Interviewer: What is the target, and where is the site?

Designer: It is ThiS, a small bacterial sulfur carrier in thiamine biosynthesis. The site spans a face of strands and loops and the glycine-rich tail. All structures and binding effects here are computed predictions, not measurements.

Interviewer: The target sequence is: MTIKVNGKDILIEKAVTVKELLEIQKVEMPDYVTVQINDEILDKGDFETLTVKEGDVVEFLYFMGGGAL

The starting nanobody, numbered sequentially like the target, is: QVQLQESGGGLVQAGGSLRLSCATSTHTSSKSIVAWFRQAPGKEREFVAVLVLANGLSDYANSVKNRFTISRDNAKNTVYLQMNSLKPEDTAVYYCAAAKRFRDVGRPEDWSNWGQGTQVTVSS

Predicted starting complex, target first:
């Protein structure tokens, strides 16, 4: 299946949870990430249960400090 | 459009503290982002602090980092700005704002939902 992560197409073999996707993408600071799927911010409590699906647009977003993102 | 109401402003001596409150409606859900901006006379609104309600992450302008803290109550209807070690340059009208998407949160033009403002005056 293909999803978009931070503007790049990513091929994954099967549906994965958001938590698993963070691991696959090797996100270094997962406790500091804001996850947005299809323009909606995902509650942190849903990371372990929500699975990505074909065509999802996923964004991993961080504050950069000092008010600039 | 969510309704926002700021309170807690006033006159305080330099080095003092104030806590601002932003009461939000129930429409401001866990999928919202709440920020504080401020505007001094003759200046544009500038970013102060931001809180992502869905995950509790926050960020601050460099000028207020380590002095100001953004937080929320357990009912998720009120966002606070605790302001410590206040300086005369912190004098401004403070506004809260809400958004539903993670964007460049430093730009006032990216926010469409604002409160009425509360005045903070820091005397030397």
């Amino acid at each position: 299946m293909t999803i978009k992560v931070n503007g790049k197409d990513i091929l994954i073999e099967k549906a994965v949870t958001v938590k698993e996707l963070l691991e696959i993408q090797k996100v270094e600071m997962p406790d500091y990430v804001t996850v947005q799927i299809n323009d909606e911010i995902l509650d942190k409590g849903d990371f372990e249960t929500l699975t990505v699906k074909e065509g999802d647009v996923v964004e991993f977003l961080y504050f950069m400090g000092g008010g600039a993102l | 459009q969510v309704q926002l109401q700021e309170s807690g402003g006033g006159l305080v001596q330099a080095g003092g503290s104030l806590r601002l409150s932003c009461a939000t409606s129930t429409h401001t859900s866990s999928k919202s982002i709440v920020a504080w901006f401020r505007q001094a006379p003759g200046k544009e609104r500038e970013f102060v602090a931001v809180l992502v309600l869905a995950n509790g992450l926050s960020d601050y302008a460099n000028s207020v980092k380590n002095r100001f803290t953004i937080s929320r109550d357990n009912a998720k209807n009120t966002v606070y700005l605790q302001m410590n070690s206040l300086k005369p340059e912190d004098t401004a009208v403070y506004y809260c704002a809400a958004a539903k998407r993670f964007r460049d949160v430093g730009r006032p033009e990216d926010w469409s939902n604002w409160g009425q403002g509360t005045q903070v005056t820091v005397s030397s």

How does the first mutant, K31E/A54D/R101H, fare?

Designer: Computed binding goes down sharply, and the model cannot settle on a pose. Originally, K31 in CDR1 hydrogen-bonds to the target's I41 backbone, A54 in CDR2 makes a backbone bond with its K44, and R101 in CDR3 lies against its D39. Adding negative charge near an acidic loop may be the trouble.

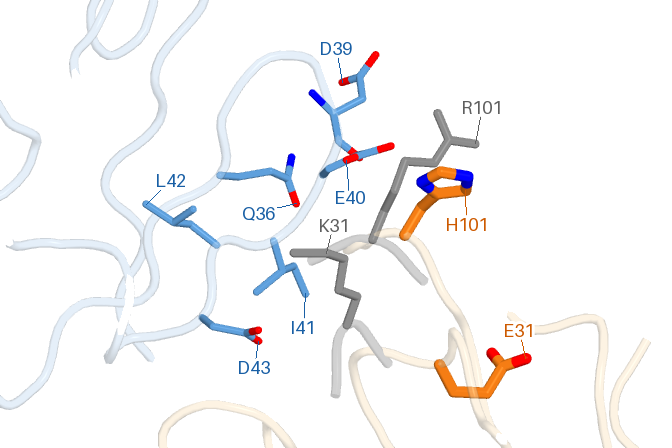
R101H and K31E overlaid on the earlier pose near target D39 and I41, with old side chains gray, new ones orange and target residues blue. Dashes in these pictures mark polar contacts in a single prediction; the description keeps to bonds found in a majority of the models.

Interviewer: What about I33L/L57V/F102V?

Designer: It is far less likely to bind, by the model, which offers no reliable placement. The binder's I33 rests on target I41, L57 on Y32, and F102 on T34, L61 and F63. Valine probably cannot fill the ring's space, though any of the substitutions could be responsible.

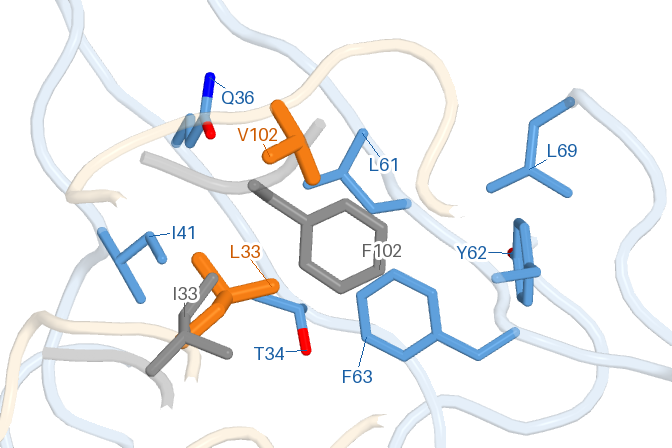
F102V and I33L beside target I41, L61 and F63.

Interviewer: And V52I/N55T/R101T?

Designer: This is much inferior by the score, with an uncertain pose. In the starting CDR2, V52 contacts target I41 and F63, while N55 hydrogen-bonds to target T34. Threonine may be too short to keep that bond, but its effect isn't isolated.

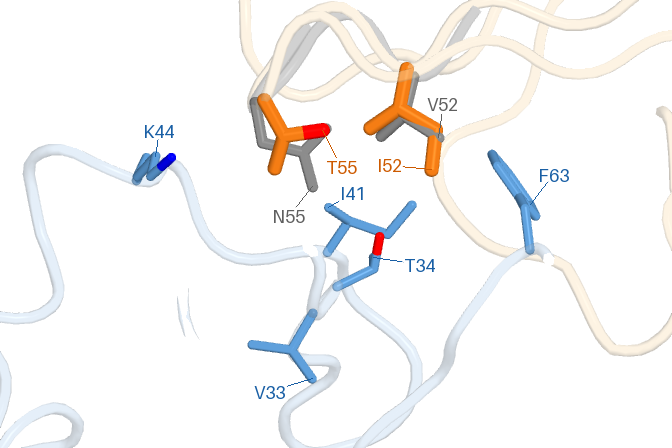
V52I and N55T beside target T34, I41 and F63.

Interviewer: What does S29L/G106Y/W111Y do?

Designer: It is predicted to boost binding and becomes the incumbent. Positions 29 and 111 make no lasting contact before or after. In CDR3, G106 grazed target G67, whereas Y106 brushes target F63. Elsewhere, N55, L57 and F102 gain contact with target K44, F63 and Q36 respectively, while S30, A54 and D59 lose hydrogen bonds. Closer packing may outweigh those losses, but no single substitution can take the credit.

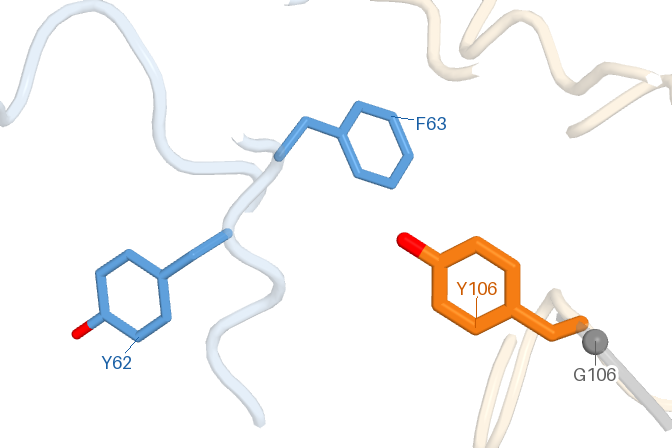
G106Y near target Y62 and F63, with the old binder overlaid on the new pose.

Interviewer: How about R101T alone?

Designer: Computed binding goes down, so the incumbent stays. Threonine still touches target D39, but the binder's N55 loses contact with target K44. Giving up a positive charge beside an aspartate plausibly costs something in this setting.

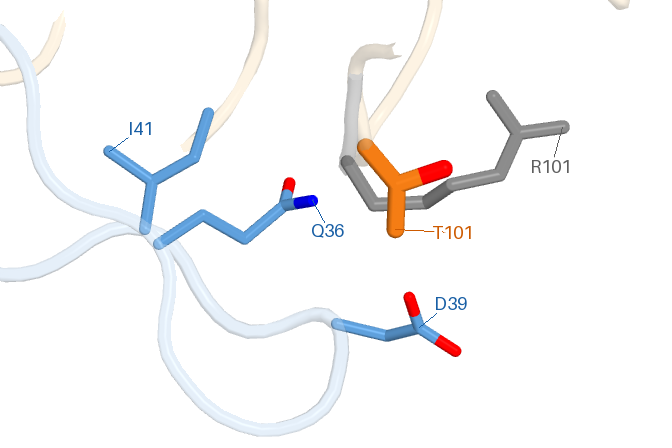
R101T beside target Q36, D39 and I41.

Interviewer: And V52I/R101T/D104G?

Designer: This mutant is superior by the score and takes over as incumbent. The pose shifts. V52 touched only target F63, but the larger I52 also reaches T34 and I41. T101 hydrogen-bonds to the target's D39 backbone, and position 104 stays out of contact. The binder's A54 regains its bond to K44, Y106 bonds to the target's M64 backbone, and F102 trades contact with Q36 and I41 for F63. Both V52I and R101T appeared in losing mutants, so their value seems to depend on their company.

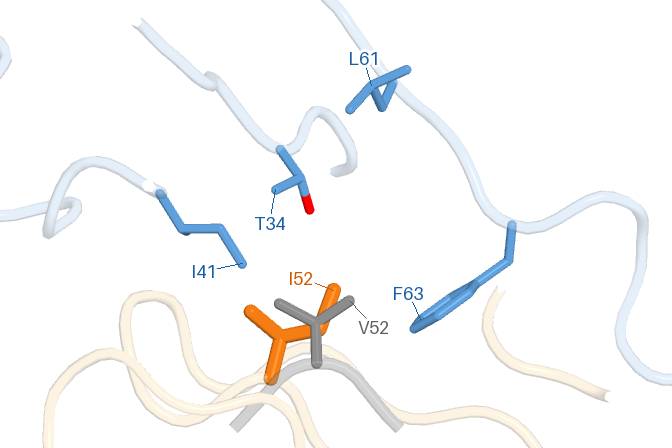
V52I beside target T34, I41, L61 and F63.

Interviewer: What happens with A99K?

Designer: The nanobody is more likely to bind, by the model, and this becomes the incumbent. Neither alanine nor lysine holds a contact from this CDR3 position. Yet framework residues F47 and N62 now meet target G67 and G66, and F102 reaches target Y62. Target D39 loses its hydrogen bond from T101 and its salt bridge with R103. The effect looks indirect, perhaps through the loop's shape.

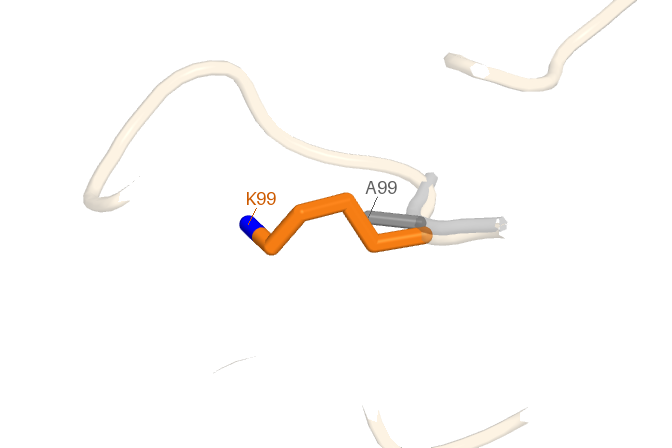
A99K, with no target residue close enough to draw.

Interviewer: And L57I/D59G/Y106F?

Designer: It is predicted to diminish binding greatly. I57 keeps leucine's contacts with target Y32 and F63. However, D59 lay against target F63 and G65 and bonded to the G65 backbone, whereas glycine only skims F63. F106 moves onto F63, giving up tyrosine's bond to M64 and contact with G67. The framework contacts with the tail go too, suggesting that the lost polar groups helped hold it in place.

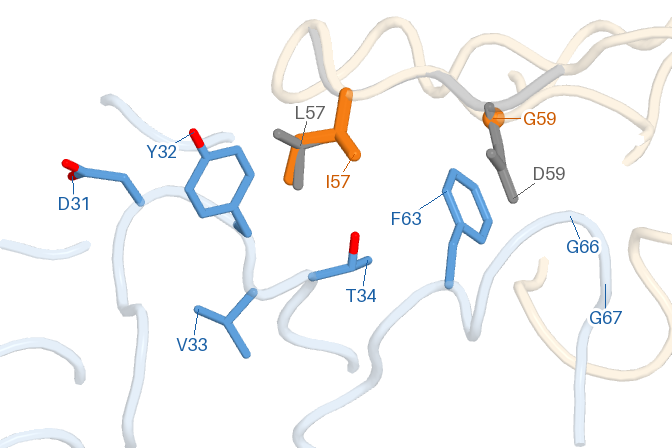
L57I and D59G near target Y32, F63, G66 and G67.

Interviewer: What of L57D/D59E/F102M?

Designer: Computed binding goes down steeply, leaving no trustworthy pose. Aspartate puts a charge where leucine met the target's aromatic rings, glutamate lengthens the side chain that bonded to its G65, and methionine lacks phenylalanine's flat face. Each could contribute.

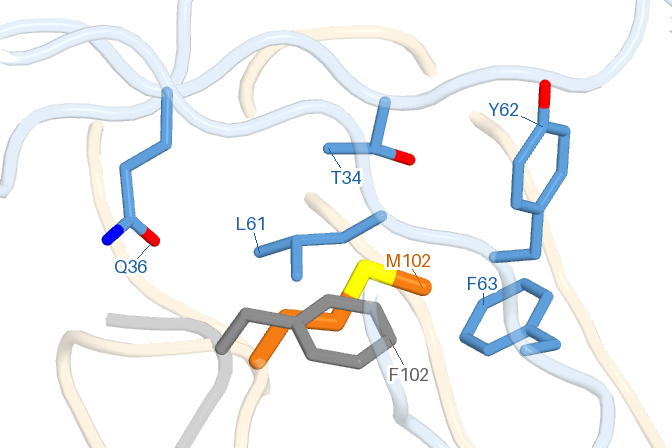
F102M beside target T34, L61, Y62 and F63.

Interviewer: How does V50E/A54W/D59Q compare?

Designer: By the score it is far inferior, and its placement is unresolved. V50 in CDR2 sits against target F63, where burying glutamate would probably be costly. Tryptophan may crowd the backbone bond to target K44, and glutamine may not reproduce the bond to G65.

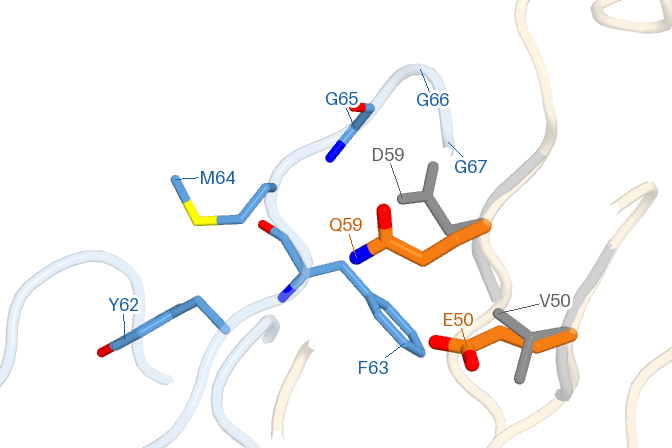
D59Q and V50E overlaid on the earlier pose near target F63 and G65.

Interviewer: And S58I/K100L/F102L?

Designer: The model finds it much less likely to bind and cannot place it firmly. The binder's S58 and K100 only graze target F63 and I41 respectively. That makes the loss of the well-engaged F102 ring the likelier cause, although leucine remains hydrophobic.

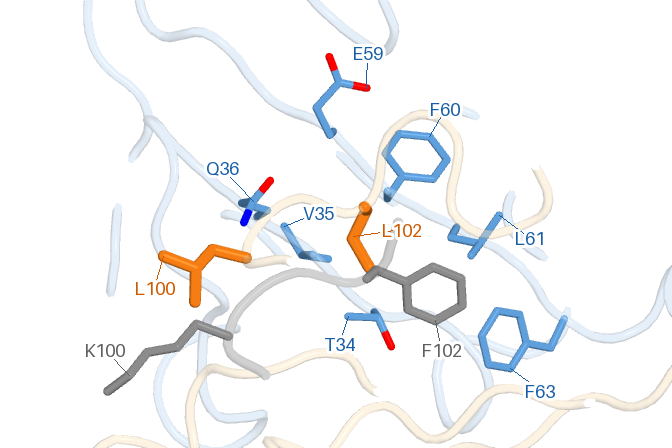
F102L and K100L near target T34, Q36, L61 and F63.

Interviewer: What does R107L do?

Designer: Computed binding is about level, so the incumbent stays. Neither side chain at this CDR3 position keeps contact with the target, which may be why removing the charge matters little.

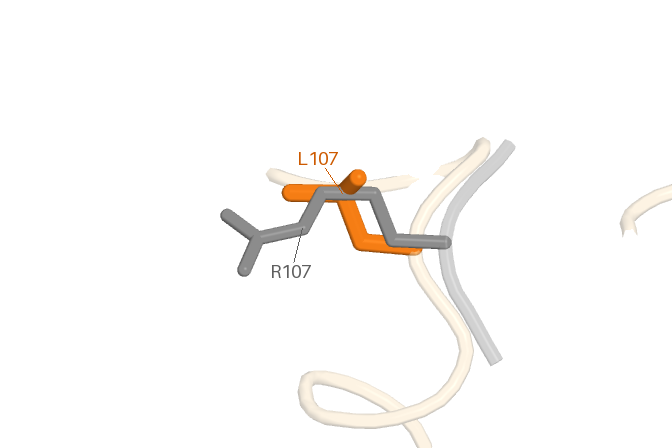
R107L, with no target residue near enough to show.

Interviewer: And S112D?

Designer: It is about equal by the score and isn't kept. Serine and aspartate both stay clear of the target here, so the added charge probably has no partner to attract or repel.

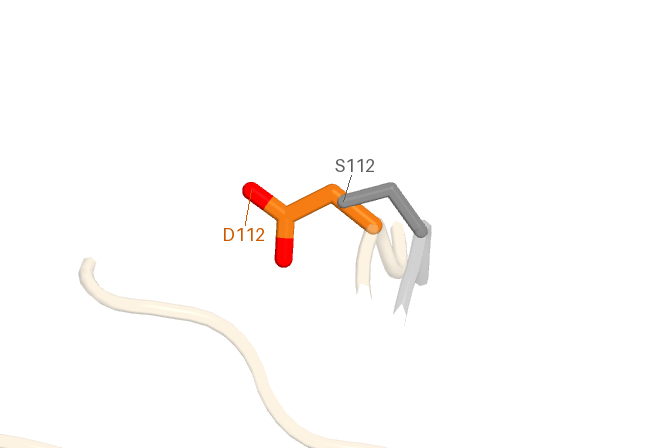
S112D, with no target residue within drawing range.

Interviewer: What about N55T/L57R/F102I?

Designer: A large drop in binding is predicted, with no dependable pose. The substitutions remove the amide that bonds to target T34, put a charge by its Y32 and F63, and replace the ring over its L61 with a branched chain. Their effects can't be separated.

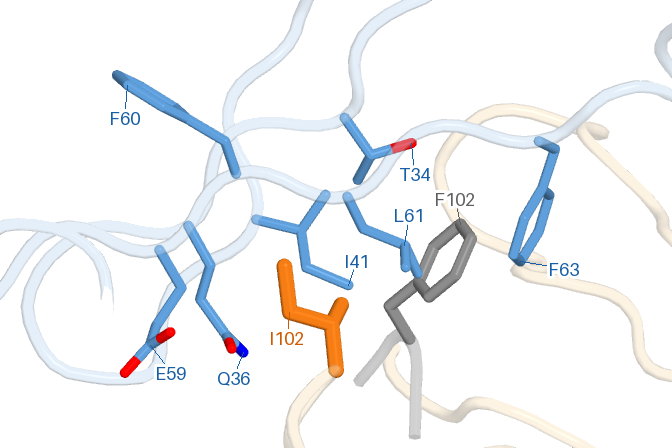
F102I beside target T34, L61 and F63.

Interviewer: How does A54D/L57W/F102N do?

Designer: It is far less likely to bind, by the model, and the pose is unclear. Aspartate might seem to suit target K44, but A54 binds it through the backbone. Tryptophan may be too bulky at 57, and asparagine too polar for the patch under F102.

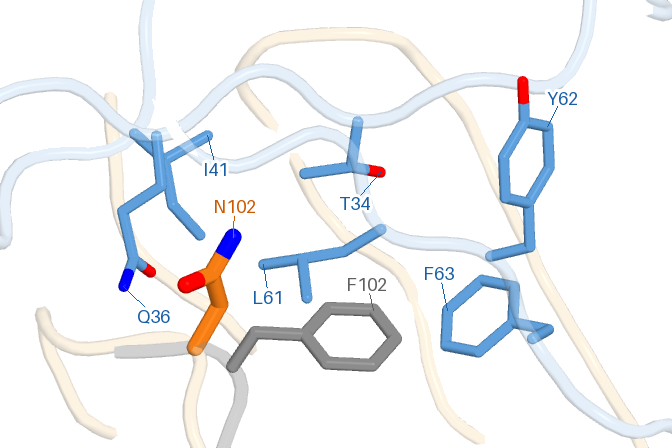
F102N overlaid on the earlier pose near target L61, Y62 and F63.

Interviewer: And V50L/L57F/D59P?

Designer: Computed binding goes down heavily, without a convincing pose. Larger side chains at 50 and 57 may crowd target F63, while proline cannot supply aspartate's bond to target G65 and may distort the binder's strand.

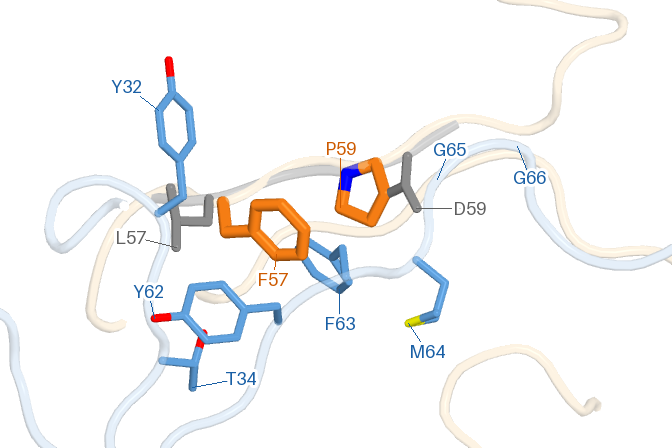
L57F and D59P overlaid on the earlier pose near target Y32, F63 and G65.

Interviewer: What happens with I52P?

Designer: This substitution alone is predicted to diminish binding severely, and the pose becomes uncertain. I52 fits against target T34, I41 and F63. Proline has less reach and no backbone NH, so it could spoil both that fit and the shape of CDR2.

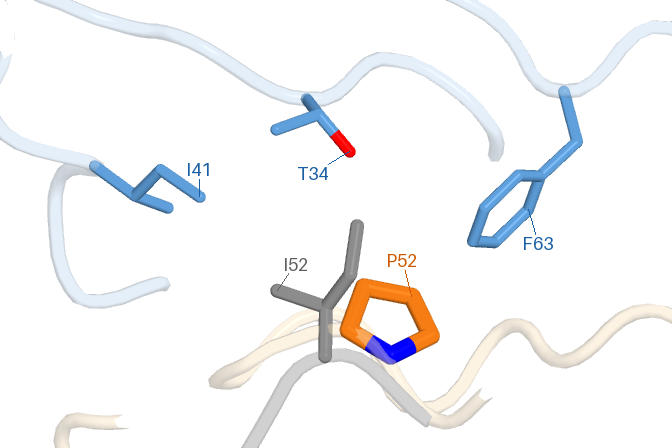
I52P overlaid on the earlier pose beside target T34, I41 and F63.

Interviewer: Which design is best overall?

Designer: The one carrying S29L/V52I/A99K/R101T/D104G/G106Y/W111Y. It is far more likely to bind than the start, by the model, though confidence in its interface is moderate.

Its sequence is: QVQLQESGGGLVQAGGSLRLSCATSTHTLSKSIVAWFRQAPGKEREFVAVLILANGLSDYANSVKNRFTISRDNAKNTVYLQMNSLKPEDTAVYYCAAKKTFRGVYRPEDYSNWGQGTQVTVSS

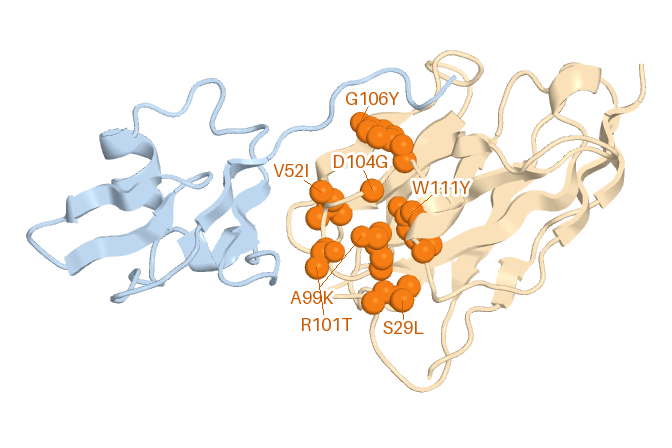
The final complex, with the target pale blue, the binder pale orange and side chains that differ from the start as orange spheres.

Interviewer: So what does this target want from a binder?

Designer: The predictions favor hydrophobic cover for its F63, supplied by V50, I52, L57, V105 and the aromatic F102, with I33 and I52 against its I41. Around that core they favor hydrogen bonds: N55 to target T34, a small A54 whose backbone meets K44, and the F102 backbone to Q36. The target's tail is held through its backbone by D59, Y106 and the framework's Y60 and N62. Lysine is favored at 99, apparently indirectly, while 107 and 112 tolerate the changes tried.

They argue against proline at 52 and, less directly, against charge or extra bulk at 50, 54 and 57. Every mutant replacing L57, D59 or F102 falls far behind, but always alongside other substitutions, so the individual blame remains an inference.